# Review of a nanobody against a Polaromonas tetratricopeptide repeat protein

The starting design is a 125-residue nanobody (VHH) that lies against a largely helical site on a tetratricopeptide repeat-containing protein from Polaromonas sp. YR568. All structures and effects described here are predictions, with no measurements behind them.

Target sequence: MAPGDFYMLGSLQAEMKKIEPAIHSLEHEIQLSLTLSESYYLCSSAIILASLLIEAGDIPEAKKILKLVDPGEGGFIPHVGYKTKVELLARVEEKLKK

Starting binder: QVQLQESGGGLVQAGGSLRLSCAASGRIPSIAIMGWFRKAPGKEREFVAAIIWRRGEIYYADSVKGRFAFSRDNAKNTVYLQMNSLKPEDTAVYYCVAILFLPRPSGGVVPYSYWGQGTQVTVSS

A model of the two together, with the target as the first chain:
Amino acid sequence: MAPGDFYMLGSLQAEMKKIEPAIHSLEHEIQLSLTLSESYYLCSSAIILASLLIEAGDIPEAKKILKLVDPGEGGFIPHVGYKTKVELLARVEEKLKK
Amino acid sequence: QVQLQESGGGLVQAGGSLRLSCAASGRIPSIAIMGWFRKAPGKEREFVAAIIWRRGEIYYADSVKGRFAFSRDNAKNTVYLQMNSLKPEDTAVYYCVAILFLPRPSGGVVPYSYWGQGTQVTVSS
């Protein structure tokens, strides 16, 4: 598998609304990116993965993934559109409110 | 730029078949995903089928799996959707889409989606 293959698969799976497969694919791409020290797909994969985790209610993991995203960065999320790290962190805080 | 030319829609009775075609021109080597979405009145746009171009892997929505067959002709940069056992629920405007993922100078990628004008498929009972 080349860098980006799991990102493309995860993006397609999210478009298909196959949430759990999308999460697994994007986790794979992030692991590959970190192992290979490749940054091309890291931010984009992390943004989509964090969004899926937030909506699935896995807030601790979403916050962990967002730490991989540089300040001021964002990405395109299937069915959602473009979101920045700051916007996703704001969504995390919404989910944590009582 | 990618340009998409769709054809093959029409009216068909339930149980019938149609074959959609979508020819791509322009920046073909850059296409990462090519596929079909559909939009019915009052419903959100729905994924139908797609190929990850580099790998040749084909994915289907559960609602069409086993009834629709996606294929491609690499020489013509064309994808096809053979739609069999059509149901009234398949009535929609079908859009061909091509997705490119272009690198950013700062890292990461940006998706660019190119859509055809759509072709109407109507399945009567």

Numbering runs sequentially along each chain, without an antibody scheme. Binder F47, A50, I52 and Y59 cover a hydrophobic patch formed by target L9, L12 and M16, while binder A32 and F101 meet target M8. Salt bridges join binder R54 and R55 to target D5, binder E44 to target K17, and binder D62 to target K18. CDR3 extends across target Y7, Y40, Y41, S44 and F76.

## 1. A32L, I33A and I52F

With A32L, I33A and I52F, predicted binding deteriorates versus the starting design, which remains the baseline.

In the baseline, binder A32 rests on target M8, I33 grazes target M8 and L12, and I52 sits against target L9 and L12. The candidate cannot be placed reliably, so its contacts are unknown. Enlarging positions 32 and 52 may crowd the helix.

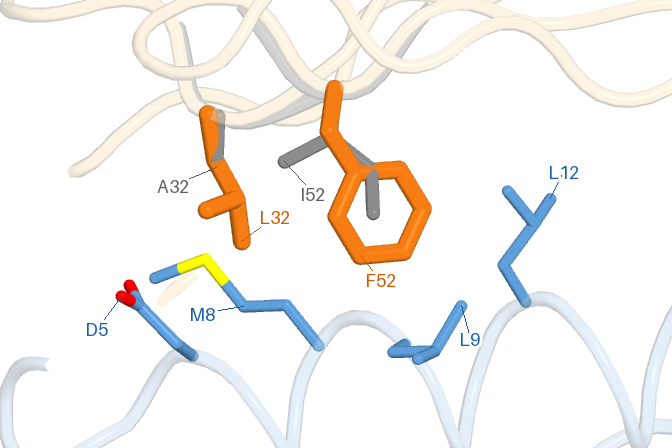
I52F and A32L laid onto the earlier pose near target D5, M8, L9 and L12, with old side chains gray, new ones orange and target residues blue. Here and below, any dashes link polar atoms that lie close in one sampled model; the discussion ignores those that don't recur across predictions.

## 2. W53L

Swapping in W53L is predicted to make a far stronger binder, and this becomes the baseline.

Neither tryptophan nor leucine at this CDR2 position holds a steady target contact. Elsewhere, target M8 exchanges its packing with binder A32 for I31 and I52. The effect is probably indirect, with the smaller side chain letting CDR1 and CDR2 settle differently against the helix.

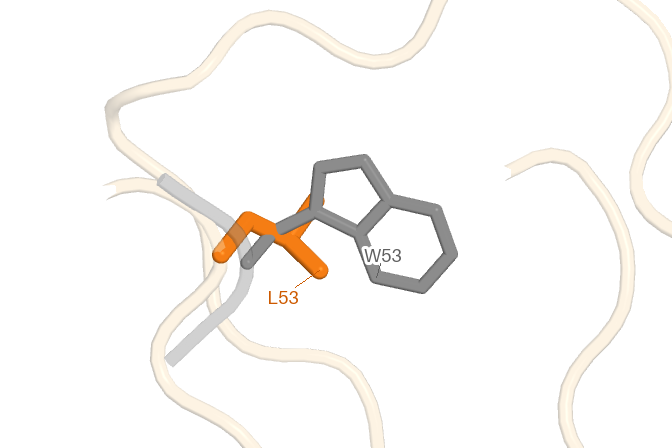
W53L, with no target residue near enough to draw.

## 3. I52V, R104L and V109L

The candidate carrying I52V, R104L and V109L loses a great deal of predicted affinity and is set aside.

No dependable pose emerges. Valine shortens the side chain facing target M8, L9 and L12, and leucine at 104 cannot keep the salt bridge to target E73. V109L adds bulk beside target Y7, Y40 and Y41. Any of these could contribute.

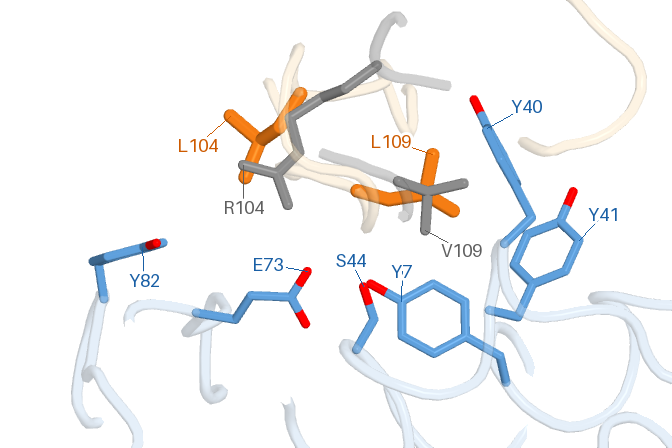
V109L and R104L with target Y7, Y40, Y41, S44, E73 and Y82.

## 4. R54F

The R54F candidate is expected to bind far less avidly than the baseline, so arginine stays.

Binder R54 forms a salt bridge with target D5 and a hydrogen bond to the backbone of target P3. Phenylalanine can supply neither, and the candidate has no well-defined placement. This single mutation suggests that R54 is a polar anchor for CDR2.

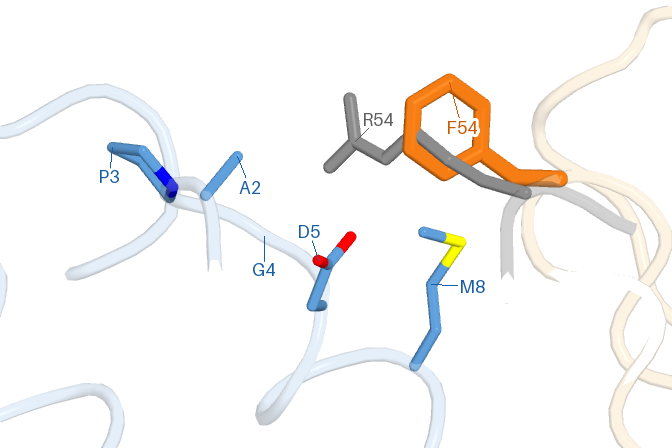
R54F beside target A2, P3, G4, D5 and M8.

## 5. V109G and S113Y

Once V109G and S113Y are in place, the binder is predicted to hold the target more tightly. Both carry forward.

Binder S113 has no steady partner, whereas Y113 hydrogen-bonds to target E15 and packs against E15 and F76. Binder G109 gives up valine's packing with target Y7, Y40 and Y41, but keeps the backbone bond to target S44 and adds one to the backbone of target F76. Binder I31, I33 and F101 gain packing, while R55 and R104 lose their salt bridges. Tyrosine's reach is a plausible benefit, though neither mutation is tested alone.

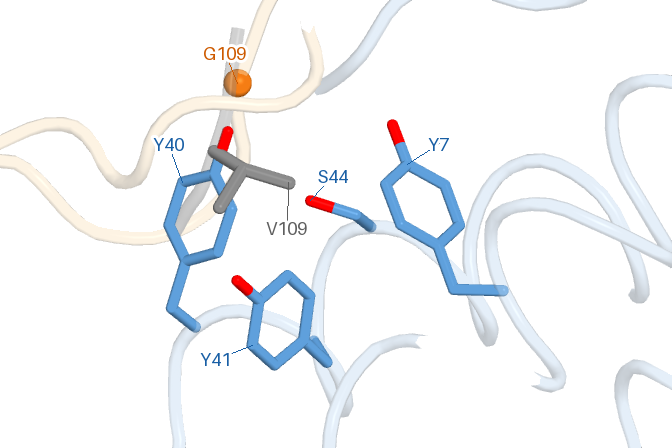
V109G among target Y7, Y40, Y41 and S44.

## 6. A32T and I52F

With A32T and I52F, computed binding deteriorates sharply, and the baseline stands.

Binder T32 sits more firmly on target M8 than alanine does. Binder F52, however, meets target D5 and M8 and no longer covers L9 and L12. Binder R54 also loses its bond to target P3. The ring may fit this hydrophobic patch poorly, although the threonine could share the blame.

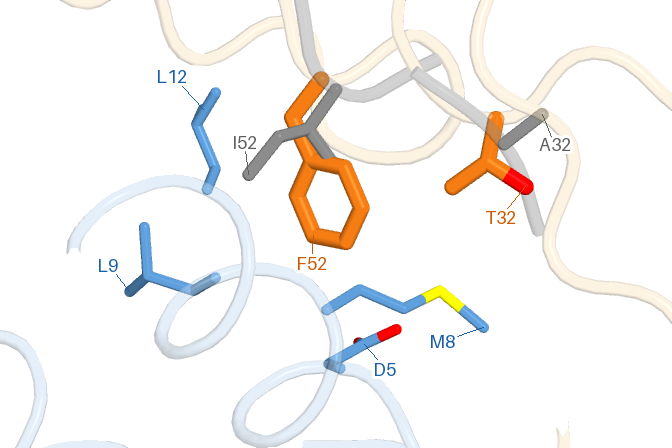
I52F and A32T with target D5, M8, L9 and L12.

## 7. R54F, F101I and G109T

The candidate combining R54F, F101I and G109T suffers a large loss of predicted affinity and is dropped.

Binder F54 only brushes target M8, without arginine's links to target D5 and P3. Binder I101 retains target Y7 but lets go of M8 and S11. Binder T109 gains packing with target Y40 and Y41 and further hydrogen bonding, apparently too little to compensate. The result agrees with R54F alone, without showing what the others cost.

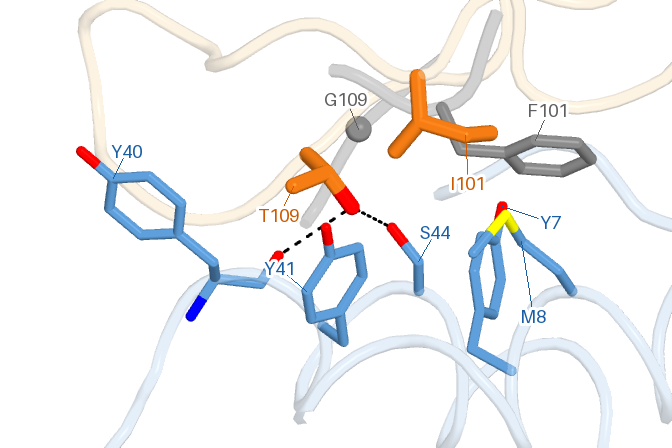
G109T and F101I near target Y7, M8, Y40, Y41 and S44, with the old binder laid onto the new pose.

## 8. A50F

The A50F candidate is expected to bind less avidly than the baseline and is not kept.

Both side chains rest against target L12, so the contacts do not explain the loss. Alanine may already fill the available space.

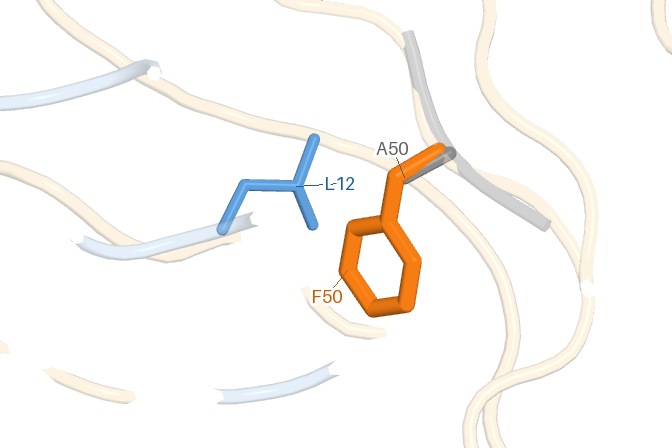
A50F next to target L12.

## 9. A32F, Y59V and G109Y

Once A32F, Y59V and G109Y are introduced, the binder is predicted to bind much more loosely. The baseline is unchanged.

The pose is too uncertain to read. Valine probably cannot span target L9, L12 and M16 as binder Y59 does, and the new rings at 32 and 109 may crowd the interface.

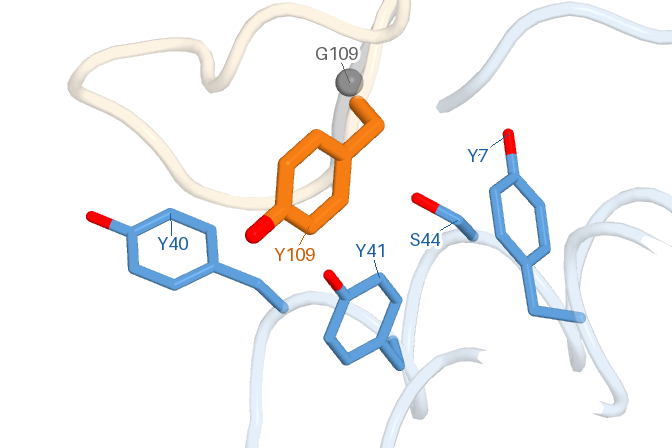
G109Y with target Y7, Y40, Y41 and S44.

## 10. L102F, G109Y and V110I

With L102F, G109Y and V110I, modelled binding deteriorates versus the baseline, and none is retained.

Binder Y109 packs among target Y7, Y40 and Y41 but lacks glycine's backbone bond to target F76. Binder position 102 loses its backbone bond to target Y40, and I110 only skims target Y82, where valine packs. The added aromatic contact seems not to repay these losses.

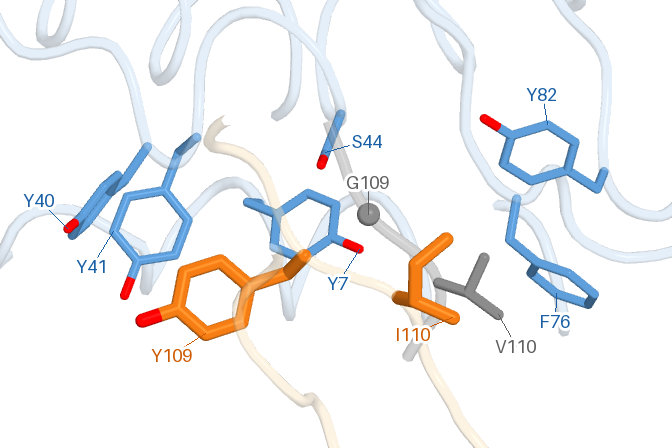
G109Y and V110I with target Y7, Y40, Y41, S44, F76 and Y82.

## 11. G108F

Swapping in G108F leaves predicted binding about the same, and the baseline keeps glycine.

Binder G108 lies loosely near target Y40, C43, S44, E73 and G74. Phenylalanine makes similarly glancing contact with target G74, G75 and Y82, while binder G109 loses its bond to target S44. There appears to be room for a ring here, but this one finds little to grip.

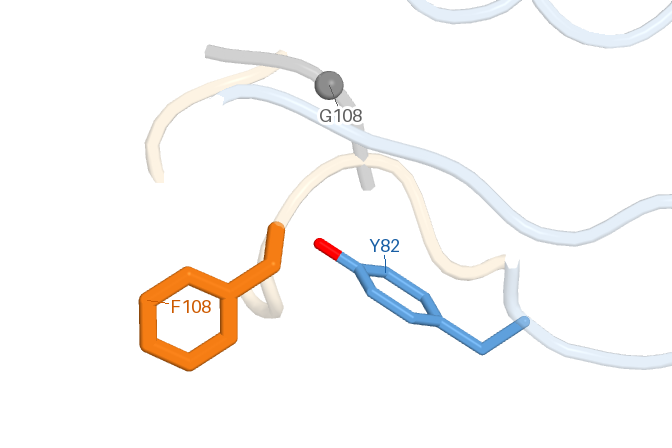
G108F near target Y82, with the old binder laid onto the new pose.

## 12. G108H, G109V and P111Q

The candidate with G108H, G109V and P111Q gains predicted affinity and becomes the baseline.

Unlike glycine, binder H108 hydrogen-bonds to the backbone of target S39 and packs against target C43 and E73. The restored V109 lies on target Y40 and Y41, bonding to the backbone of Y40 in place of F76. Binder Q111 keeps proline's packing with target F76 and adds hydrogen bonds to target Y7 and S11. Binder R55 regains its salt bridge, though I31, I33 and F101 shed some packing. Polar side chains that also pack seem to suit this mixed surface, but the credit belongs to the set.

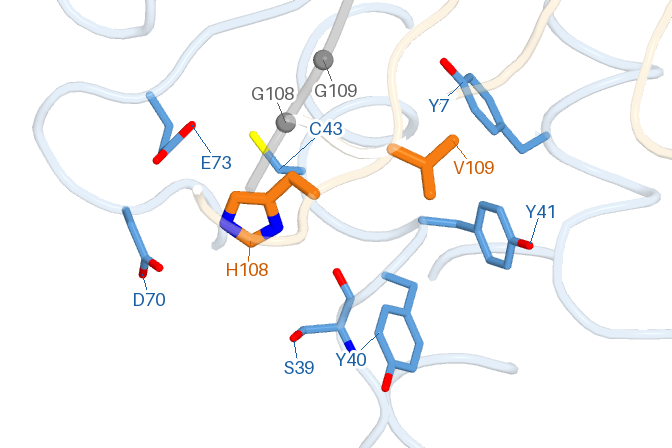
G109V and G108H near target Y7, S39, Y40, Y41, C43 and E73, with the old binder laid onto the new pose.

## 13. I31R, H108G and Q111P

The candidate bearing I31R, H108G and Q111P is expected to bind about as well as the baseline, which stays in place.

The reversions remove the hydrogen bonds from binder 108 and 111 to target S39, Y7 and S11. Binder R31 preserves isoleucine's contact with target M8 and adds bonds to target Y41 and the P3 backbone. These gains, with extra packing elsewhere, may offset the losses.

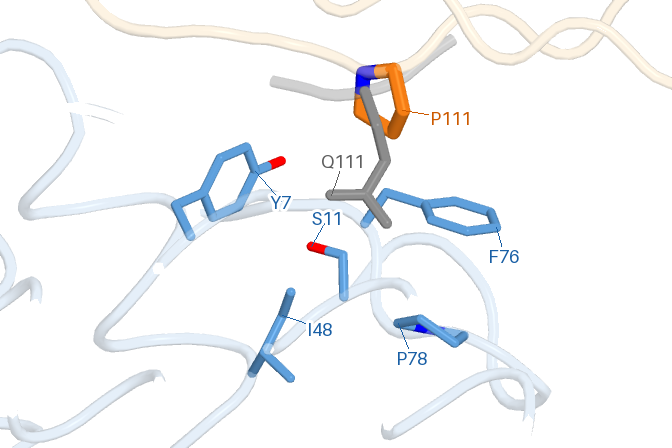
Q111P with target Y7, S11, I48, F76 and P78.

## 14. A32G

Once A32G is made, the binder is predicted to bind more loosely, so alanine is retained.

Either residue makes only slight contact with target M8. Binder I33, however, loses target M8 and Q111 loses its bond to target S11, although F101 picks up that serine. Glycine's flexibility may unsettle CDR1, which would give alanine a structural role.

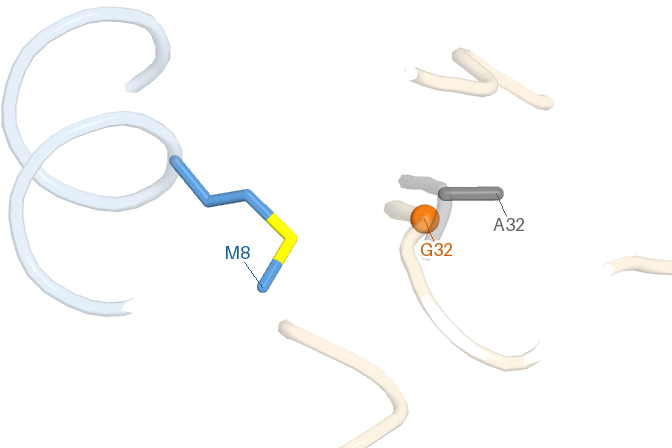
A32G beside target M8.

## 15. I52A, V110P and Q111G

With I52A, V110P and Q111G, predicted binding falls far below the baseline, and the candidate is discarded.

The pose shifts. Binder A52 reaches target M8 but no longer L9 or L12, and G111 loses glutamine's hold on target Y7, S11 and F76. Binder P110 lacks even valine's light contacts. Trimming side chains in separate loops while altering the CDR3 backbone plausibly unseats the binder.

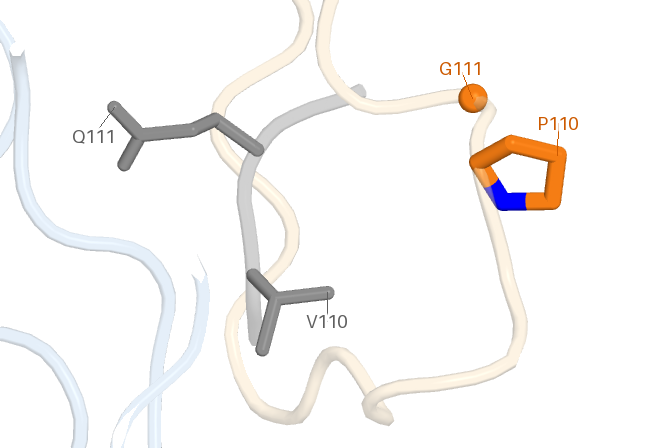
Q111G and V110P, with the old binder laid onto the new pose and no target residue near enough to draw.

## 16. F101Y and G107Q

Swapping in F101Y and G107Q is predicted to leave a weaker binder, and neither carries forward.

Binder Y101 covers target Y7 and M8 as phenylalanine does, and Q107 turns a faint contact with target Y40 into packing. Binder Q111 loses its backbone bond to target Y7, but I33 and V109 gain packing, so the contacts offer no clear explanation.

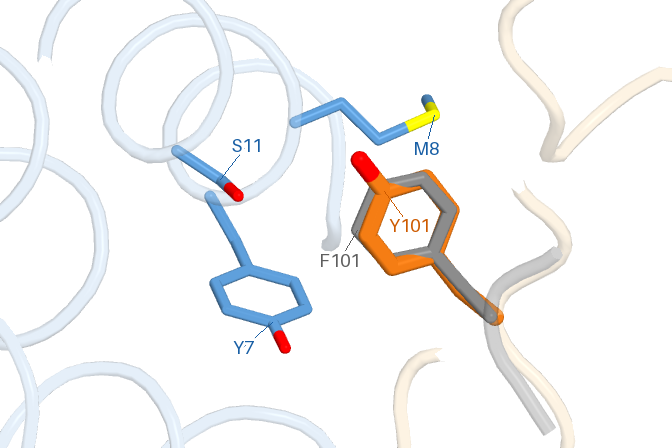
F101Y with target Y7, M8 and S11.

## The resulting design and what the target favors

Candidate 12 is the best overall. It differs from the start by W53L, G108H, P111Q and S113Y, has a confidently modelled interface, and is predicted to bind far better.

Final binder: QVQLQESGGGLVQAGGSLRLSCAASGRIPSIAIMGWFRKAPGKEREFVAAIILRRGEIYYADSVKGRFAFSRDNAKNTVYLQMNSLKPEDTAVYYCVAILFLPRPSGHVVQYYYWGQGTQVTVSS

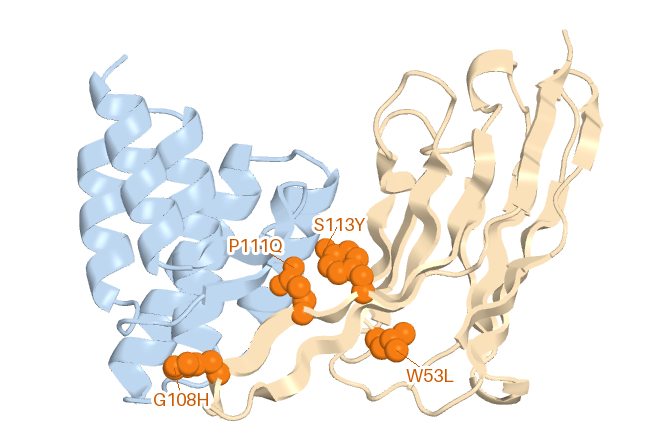
The whole final complex, with the target pale blue, the binder pale orange and side chains that differ from the start as orange spheres.

The predictions favor close hydrophobic cover of target M8, L9, L12 and M16, supplied by binder I31, I33, F47, A50, I52, Y59 and F101. Alanine does better than phenylalanine at binder 50 and better than glycine at 32. Every candidate replacing I52 fares worse, though always with other mutations present. At 53, leucine is strongly preferred to tryptophan despite making no steady contact.

Around that core, the predictions favor polar partners, most clearly binder R54 facing target D5. The framework salt bridges to target K17 and K18 persist but are untested. In CDR3, the favored combination both packs and hydrogen-bonds: H108 by target S39 and C43, Q111 by target Y7, S11 and F76, and Y113 by target E15 and F76. Their individual contributions remain unresolved. Binder 109 is valine or glycine in every improved design.

On these predictions, the changes to avoid are a hydrophobic ring in place of R54, bulk at 50 and glycine at 32. Evidence from combined mutations also argues for caution about resizing I52, replacing F101 or putting a large side chain at 109.